Mutating a minibinder against a bacterial orphan protein

The target was a bacterial orphan protein, or possibly one domain of it.

Target sequence: MKKTFTLNHEKIKYPRMVDAAKHEVKKYLKRERNKTLPVDADYWAFDCKFGNTAEDAQVVHVAEISNSISEIEKQGLESFYVEIIARAAQRQVQDFDDEV

Starting minibinder sequence: GEYEDENATVIELEKGDVNLIGYKEGNEADIILSFMDDEEINRVAMSVDLSKKRDEIKEKVMKYAKNLEKLAEEPKEVEELVDELLKKVQ

Predicted structure:
Amino acid sequence: MKKTFTLNHEKIKYPRMVDAAKHEVKKYLKRERNKTLPVDADYWAFDCKFGNTAEDAQVVHVAEISNSISEIEKQGLESFYVEIIARAAQRQVQDFDDEV
Amino acid sequence: GEYEDENATVIELEKGDVNLIGYKEGNEADIILSFMDDEEINRVAMSVDLSKKRDEIKEKVMKYAKNLEKLAEEPKEVEELVDELLKKVQ
């Protein structure tokens, strides 16, 4: 997904538009994680970018997207750009825990 | 699911690839419809007057949903979600 979310609306309150955007992104990620993997893959990884615009977008971890949307709300911005590209991935037996 | 925001009851419903979020506050509801496929989210948002007849509210929602090609291809799912929402809020 490569999408600009618009948060301003003629009648819908700004916090509602922000809340809805967070829920839509969360549901999108859930659907992508549950898709049938290719034969040689173990899981879905996500390569993500986030910014005020597509031109300003920077690499972020997928877990940071919800907080990034909250930061947009704190600034009162009327839109944001998010990129979420699913990539089929394999776990490696010799790999060390990357979360360390 | 359902939860309270400061001034609204929030209702989330889904059927197939269609998602509905409703924000009920008194006689008004804000509705966000979205279609989710493999690579995108398509969304449309509107406000409705819950004091109107159910058929009038459904006609407005279906009119807004037709602005998105993917939602216009799923009229039964959209209609069923709107019916379920209206049962909860009217």
């Amino acid at each position: 997904m490569k999408k600009t979310f618009t948060l301003n609306h003629e009648k819908i309150k700004y916090p509602r538009m922000v809340d809805a955007a967070k829920h839509e992104v969360k549901k999108y990620l859930k659907r992508e994680r549950n898709k049938t993997l290719p034969v040689d893959a173990d899981y879905w990884a996500f390569d993500c970018k986030f910014g005020n615009t597509a031109e300003d977008a920077q690499v972020v971890h997928v877990a940071e997207i919800s907080n990034s949307i909250s930061e947009i709300e704190k600034q009162g911005l009327e839109s944001f750009y998010v990129e979420i590209i699913a990539r089929a991935a394999q776990r490696q037996v010799q790999d060390f825990d990357d979360e360390v | 699911g359902e939860y309270e925001d400061e001034n609204a009851t929030v209702i989330e419903l889904e059927k197939g690839d269609v998602n509905l979020i409703g924000y009920k506050e008194g006689n008004e509801a804000d509705i966000i419809l979205s279609f989710m496929d493999d690579e995108e989210i398509n969304r449309v948002a509107m406000s409705v007057d819950l004091s109107k007849k159910r058929d009038e509210i459904k006609e407005k929602v279906m009119k807004y949903a037709k602005n998105l090609e993917k939602l216009a291809e799923e009229p039964k799912e959209v209609e069923e979600l709107v019916d379920e929402l209206l049962k909860k809020v009217q």

All structures and effects described here came from a prediction model rather than from measurement, and real binding may differ.

The first candidate, Glu6Asp + Met46Phe, was predicted to strengthen binding greatly. Binder residue 46, on the fourth strand, only grazed the target's His9 and Ile12, whether as methionine or as phenylalanine. In a loop, the binder's new Asp6 came just within reach of the target's Arg16. A rigid aromatic ring may have steadied the strand, but such faint contacts did not explain so large a gain. Both mutations were kept, and this became the working design.

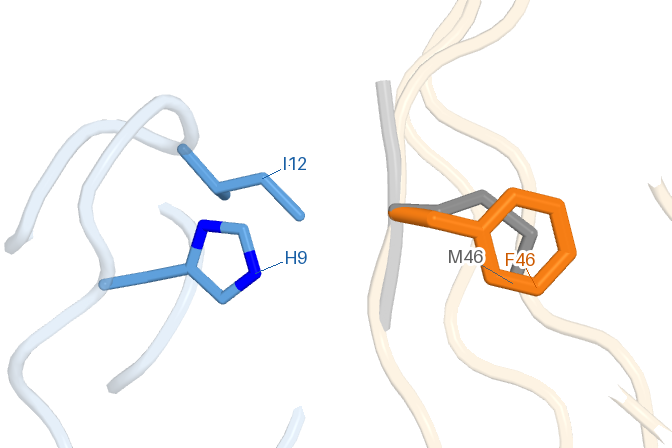
Met46Phe near the target's His9 and Ile12, with the old side chain gray, the new one orange and target residues blue. Here and below, any dashes link polar atoms that lie close in one sampled model; the discussion ignores those that don't recur across predictions.

With Ile21Arg + Asp38Pro, predicted binding was essentially unchanged. On the binder's second strand, Ile21 had rested against the target's Ala20, and arginine added a salt bridge to Asp19 and a hydrogen bond to His23. The loop proline gave up a salt bridge to the target's Lys35, but also removed a negative charge from beside its Glu32. Gains and losses may have cancelled, and neither mutation was kept.

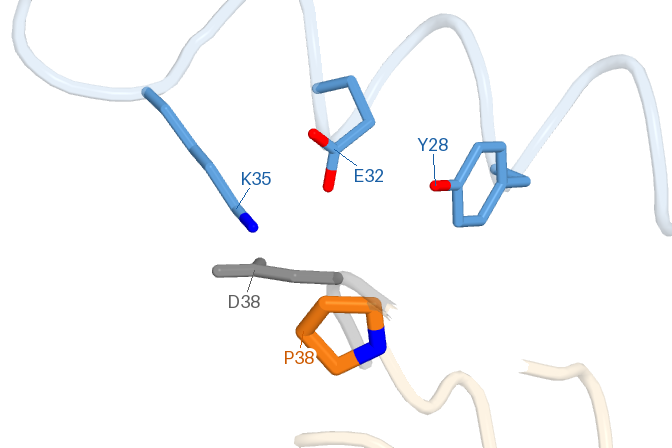
Asp38Pro with the target's Tyr28, Glu32 and Lys35.

Glu12Lys + Glu25Leu + Ile31Val + Phe46Gln was predicted to weaken binding severely. The binder's Glu12 had hydrogen-bonded to the target's His23, and its Glu25 had paired with the target's Lys13 and Arg16, while binder positions 31 and 46 had touched only lightly. The model could not place this candidate reliably, so its new contacts were unknown and no single mutation could be blamed.

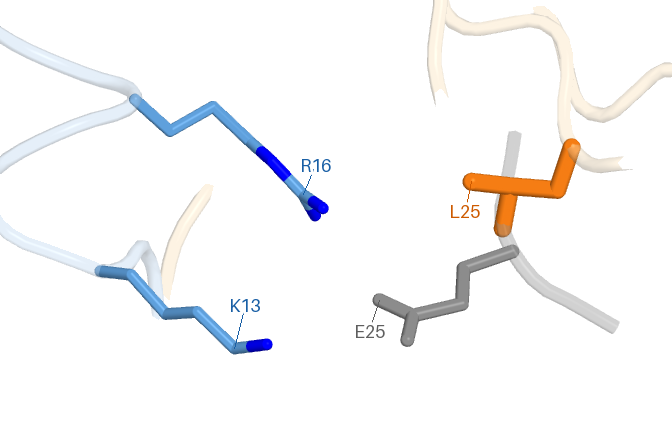
Glu25Leu, overlaid on the working design's pose, with the target's Lys13 and Arg16.

A large loss of predicted binding followed from Asn19Thr + Met36Glu. On the third strand, the binder's Met36 had lain against the target's Glu24, Lys27, Tyr28 and Arg31. Glutamate formed a salt bridge to Arg31 but no longer packed against Glu24 or Lys27, although the binder's Thr19 now leaned on Lys27. Charged side chains have greasy stems, and a methionine lying across them may be worth more than an exposed ion pair.

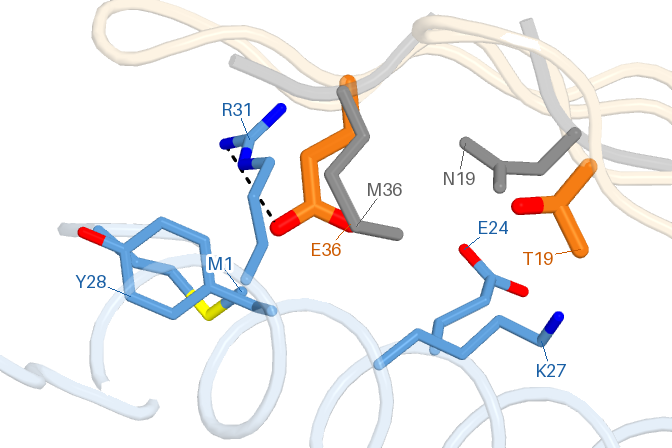
Met36Glu and Asn19Thr with the target's Met1, Glu24, Lys27, Tyr28 and Arg31.

Asp38Pro + Ser47Val left predicted binding about where it was. Proline again lost the salt bridge to the target's Lys35 and made a backbone hydrogen bond with its Met1. On the fourth strand, valine packed against the target's Lys11, which serine had only brushed. The salt bridge from binder position 38 looked dispensable, and the working design stayed the same.

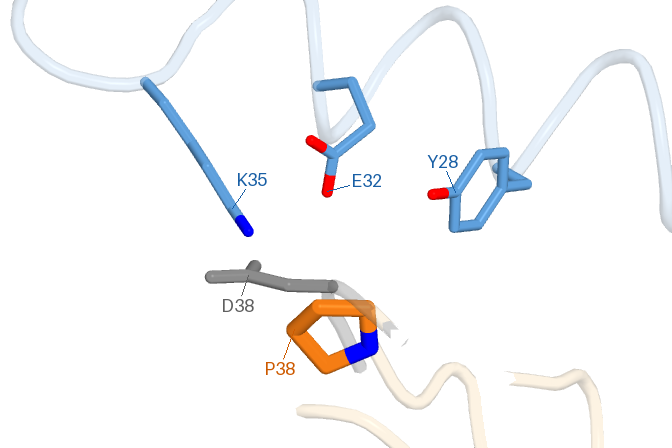
Asp38Pro beside the target's Tyr28, Glu32 and Lys35.

Next came Ala8Tyr + Asn19Gln + Glu25Phe + Ile41Met, which was predicted to weaken binding sharply. The binder's Ile41 had packed against the target's Met1, Lys3 and Tyr28 and made a backbone hydrogen bond to Lys3, whereas methionine hardly reached Lys3. Binder Phe25 traded salt bridges for packing on the target's Arg16, Gln19 met the target's Lys27, and Tyr8 added little. Branched isoleucine favors strands and may have anchored this end of the binder, though that change was not tested alone.

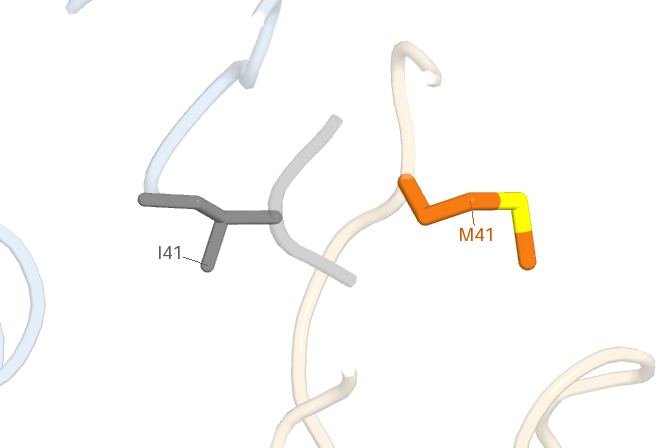
Ile41Met, with the earlier binder overlaid on the new pose and no target residue near enough to draw.

For Glu12Met + Glu14Ile + Tyr23Phe + Arg43His, the model predicted much weaker binding. Each mutation removed polar contacts. Binder residue 12 lost its hydrogen bond to the target's His23, and residue 14 its salt bridge to Lys27. Without a hydroxyl, binder residue 23 no longer hydrogen-bonded to the target's Asp19 or the backbone of Ala20. The shorter His43 kept a hydrogen bond to the target's Glu24 but lost the salt bridge and the reach to Phe5 and Thr6. The remaining packing apparently could not compensate.

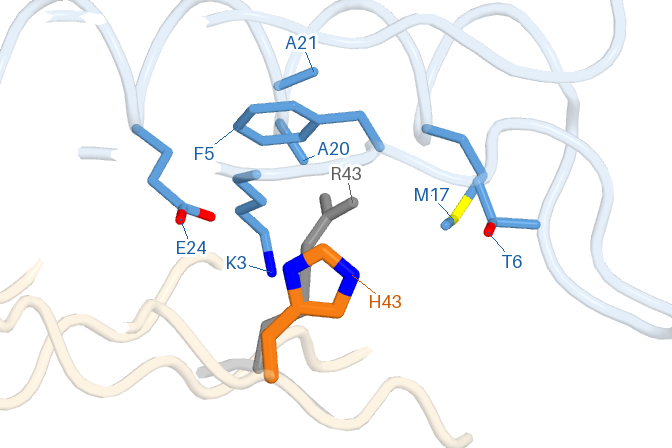
Arg43His among target residues including Lys3, Phe5, Thr6 and Glu24.

Glu4Ile + Asp5Tyr + Glu39Asp + Glu40Asp made no clear difference to predicted binding. All were binder loop positions that had made little or no steady contact. Tyr5 now lay against the target's Pro15 and Asp19, and Asp40 paired with its Lys3, while the binder's Asp30 lost its packing on the target's Arg16. The extra contacts at the edges brought no net benefit, and the mutations were dropped.

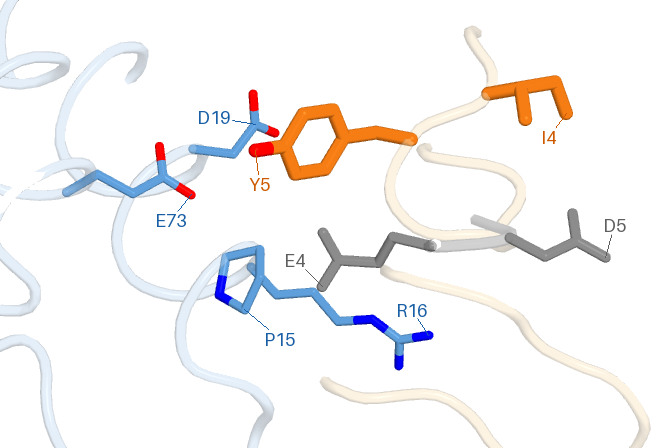
Asp5Tyr and Glu4Ile, with the earlier binder overlaid on the new pose, near the target's Pro15, Arg16 and Asp19.

Predicted binding fell steeply with Asp30Glu + Glu39Trp. On the third strand, glutamate preserved the aspartate's contacts with the target's Ile12 and Arg16, including the salt bridge, and the loop tryptophan made a backbone hydrogen bond with the target's Lys2. The mutated residues' own contacts thus offered no explanation. The binder's Tyr23, however, lost packing on the target's Asp19 and its hydrogen bond to Ala20, hinting that the larger side chains had shifted the fit.

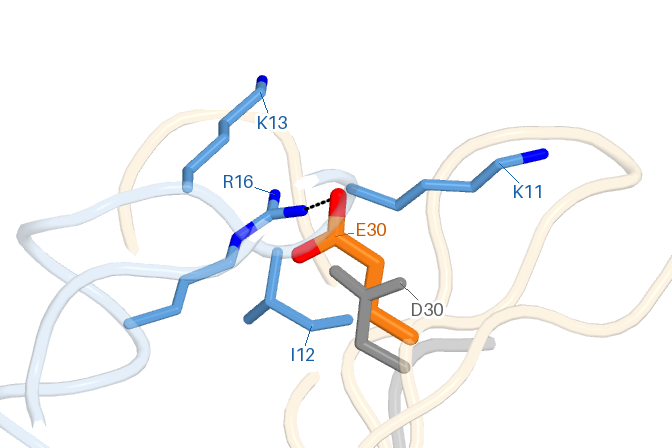
Asp30Glu with the target's Lys11, Ile12, Lys13 and Arg16.

The candidate Glu4Gln + Tyr23Arg + Glu39Gln + Ala45Gly was predicted to weaken binding drastically, and no trustworthy pose emerged. The binder's Tyr23 had lain across the target's Arg16, Asp19 and Ala20, and its Ala45 had touched the target's Met17 and bonded through its backbone to His9. Arginine could have been repelled by the target's Arg16, and glycine tends to loosen strands. These seemed likelier causes than the peripheral loop changes, but this remained an inference.

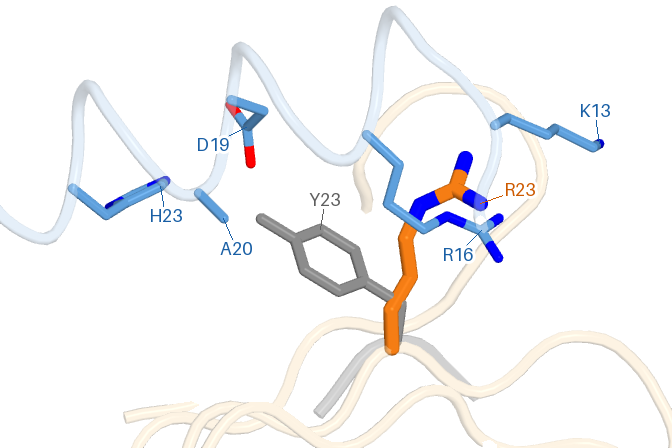
Tyr23Arg, overlaid on the working design's pose, with the target's Lys13, Arg16, Asp19, Ala20 and His23.

Ile21Arg + Ile32Phe + Glu40Gly + Ser47Val was predicted to strengthen binding. On the third strand, the binder's Ile32 had touched only the target's Ala20, but phenylalanine spread across Ile12, Arg16, Met17 and Ala20, a largely hydrophobic patch suited to a ring. Binder Arg21 engaged the target's Asp19 and His23, while binder Glu12 let go of His23. Val47 packed on the target's Ile12, and Gly40 skimmed its Met1 and Tyr28. Ile21Arg and Ser47Val had each appeared in neutral candidates, which pointed toward Phe32 or Gly40 without isolating either. All four mutations entered the working design.

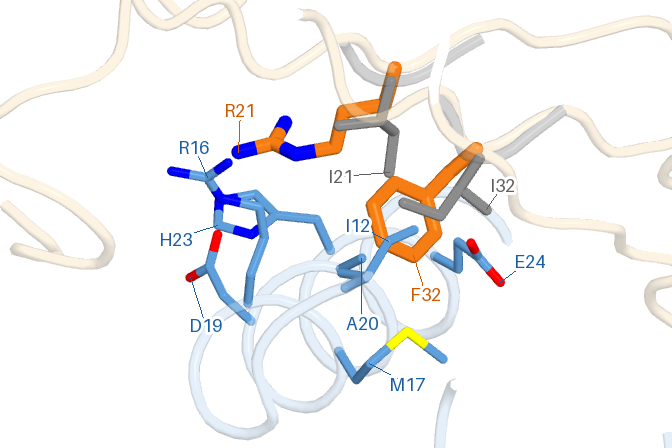
Ile32Phe and Ile21Arg with target residues including Ile12, Arg16, Met17, Asp19, Ala20 and His23.

Arg21Thr + Gly40Glu weakened predicted binding considerably. Threonine hydrogen-bonded to the target's Lys27 but gave up the arginine's hold on Asp19 and His23, and the restored Glu40 found no lasting partner. The binder's Glu14 also lost its salt bridge to Lys27, and its Tyr23 lost contacts with the target's Asp19 and Ala20. A short polar side chain at position 21 may have supported its neighbors poorly, or the loop may have needed glycine's flexibility.

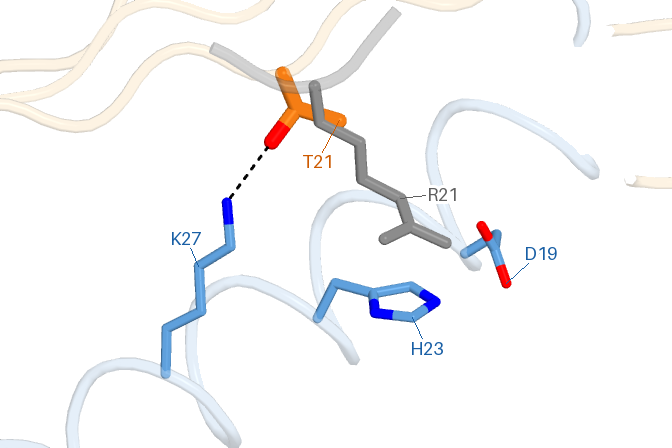
Arg21Thr with the target's Asp19, His23 and Lys27.

Under Gly40Met + Phe46Tyr, binding was predicted to become far weaker. Methionine only grazed the target's Met1, and tyrosine sat as lightly against the target's His9 and Ile12 as phenylalanine had. These small contact changes did not account for the loss. The loop's shape or the binder's own packing might have suffered, and the working design retained Gly40 and Phe46.

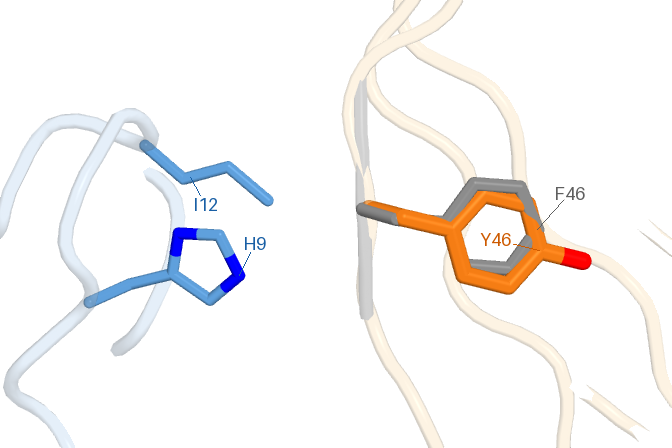
Phe46Tyr near the target's His9 and Ile12.

Glu2His + Asp5Val + Asp38Glu + Phe46Thr was predicted to weaken binding. Binder residue 5 exchanged salt bridges to the target's Lys13 and Arg16 for packing on Pro15, Arg16 and Asp19. Binder Glu38 lost the aspartate's links to the target's Tyr28, Arg31 and Lys35, Thr46 scarcely touched the target's Ile12, and His2 stayed clear. Because positions 5 and 38 had tolerated other substitutions, removing Phe46 was a plausible but unproven cause.

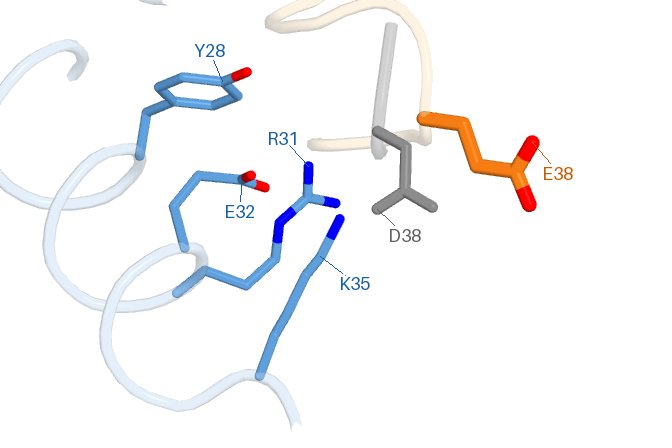
Asp38Glu with the target's Tyr28, Arg31, Glu32 and Lys35.

Predicted binding held steady with Glu2Ala + Glu25Ile. Binder residue 2 made no stable contact in either form, and isoleucine at 25 gave up the salt bridge to the target's Arg16. That bridge therefore seemed expendable, perhaps because the binder's Asp5 and Asp30 had also been paired with Arg16. The working design was left as it was.

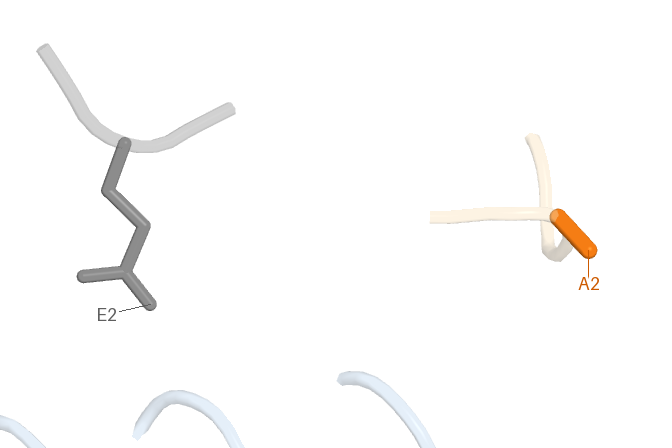
Glu2Ala, with the earlier binder overlaid on the new pose and no target residue near enough to draw.

Asp17Ile + Phe32Tyr was predicted to weaken binding greatly, leaving no dependable pose. The binder's loop residue Asp17 had only brushed the target's Arg31, whereas its Phe32 had covered the target's Ile12, Arg16, Met17 and Ala20. Burying a hydroxyl there without a partner would be costly, although isoleucine could also have strained the loop.

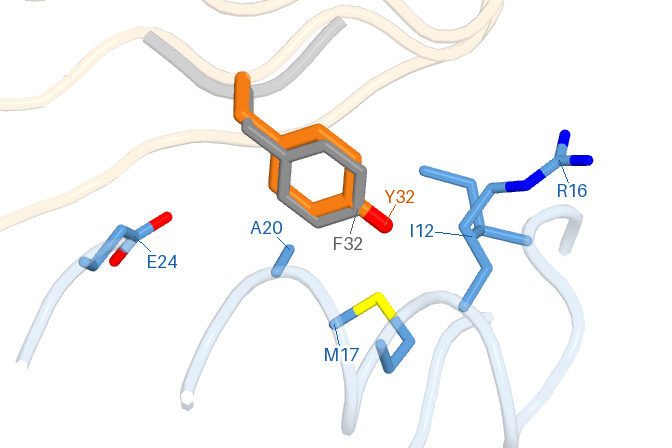
Phe32Tyr, overlaid on the working design's pose, with the target's Ile12, Arg16, Met17, Ala20 and Glu24.

The best design overall carried Glu6Asp + Ile21Arg + Ile32Phe + Glu40Gly + Met46Phe + Ser47Val. It had a confidently modelled interface and was predicted to bind far more strongly than the starting design.

Final minibinder sequence: GEYEDDNATVIELEKGDVNLRGYKEGNEADIFLSFMDDEGINRVAFVVDLSKKRDEIKEKVMKYAKNLEKLAEEPKEVEELVDELLKKVQ

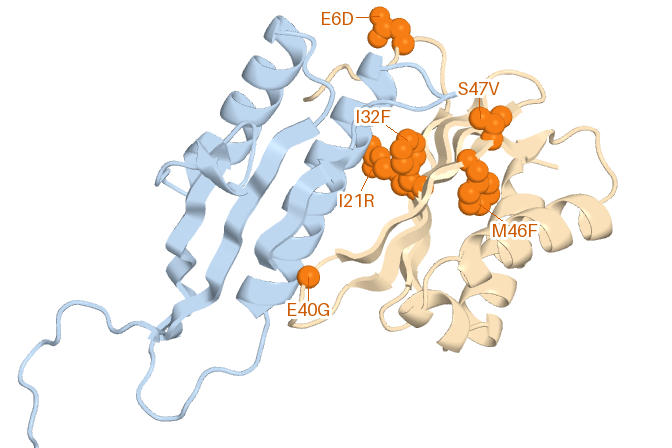
The final complex, with the target pale blue, the binder pale orange and side chains that differ from the start as orange spheres.

Taken together, the predictions favored a binder sheet laid across the target's helical face from Arg16 to Arg31, with the caveat that every mutation was tested in company. At the center, they favored phenylalanine at binder position 32 over the target's Ile12, Met17 and Ala20, tyrosine at 23 hydrogen-bonding to Asp19 and Ala20, and hydrophobic Met36 and Ile41 against the target's Glu24 and Tyr28. Around these, the preferred binder charges complemented the target's: Arg21 for Asp19, Arg43 for Glu24, Glu14 for Lys27 and Asp30 for Arg16. The binder's Phe46 and Gly40 were also favored, despite hardly touching the target.

The predictions argued against a hydroxyl on the binder's ring at 32 or 46, a charge at 36, threonine at 21, and replacing Tyr23, Ile41 or Arg43. They were more forgiving of the loop residues near the binder's N-terminus and of losing the salt bridges from positions 25 and 38.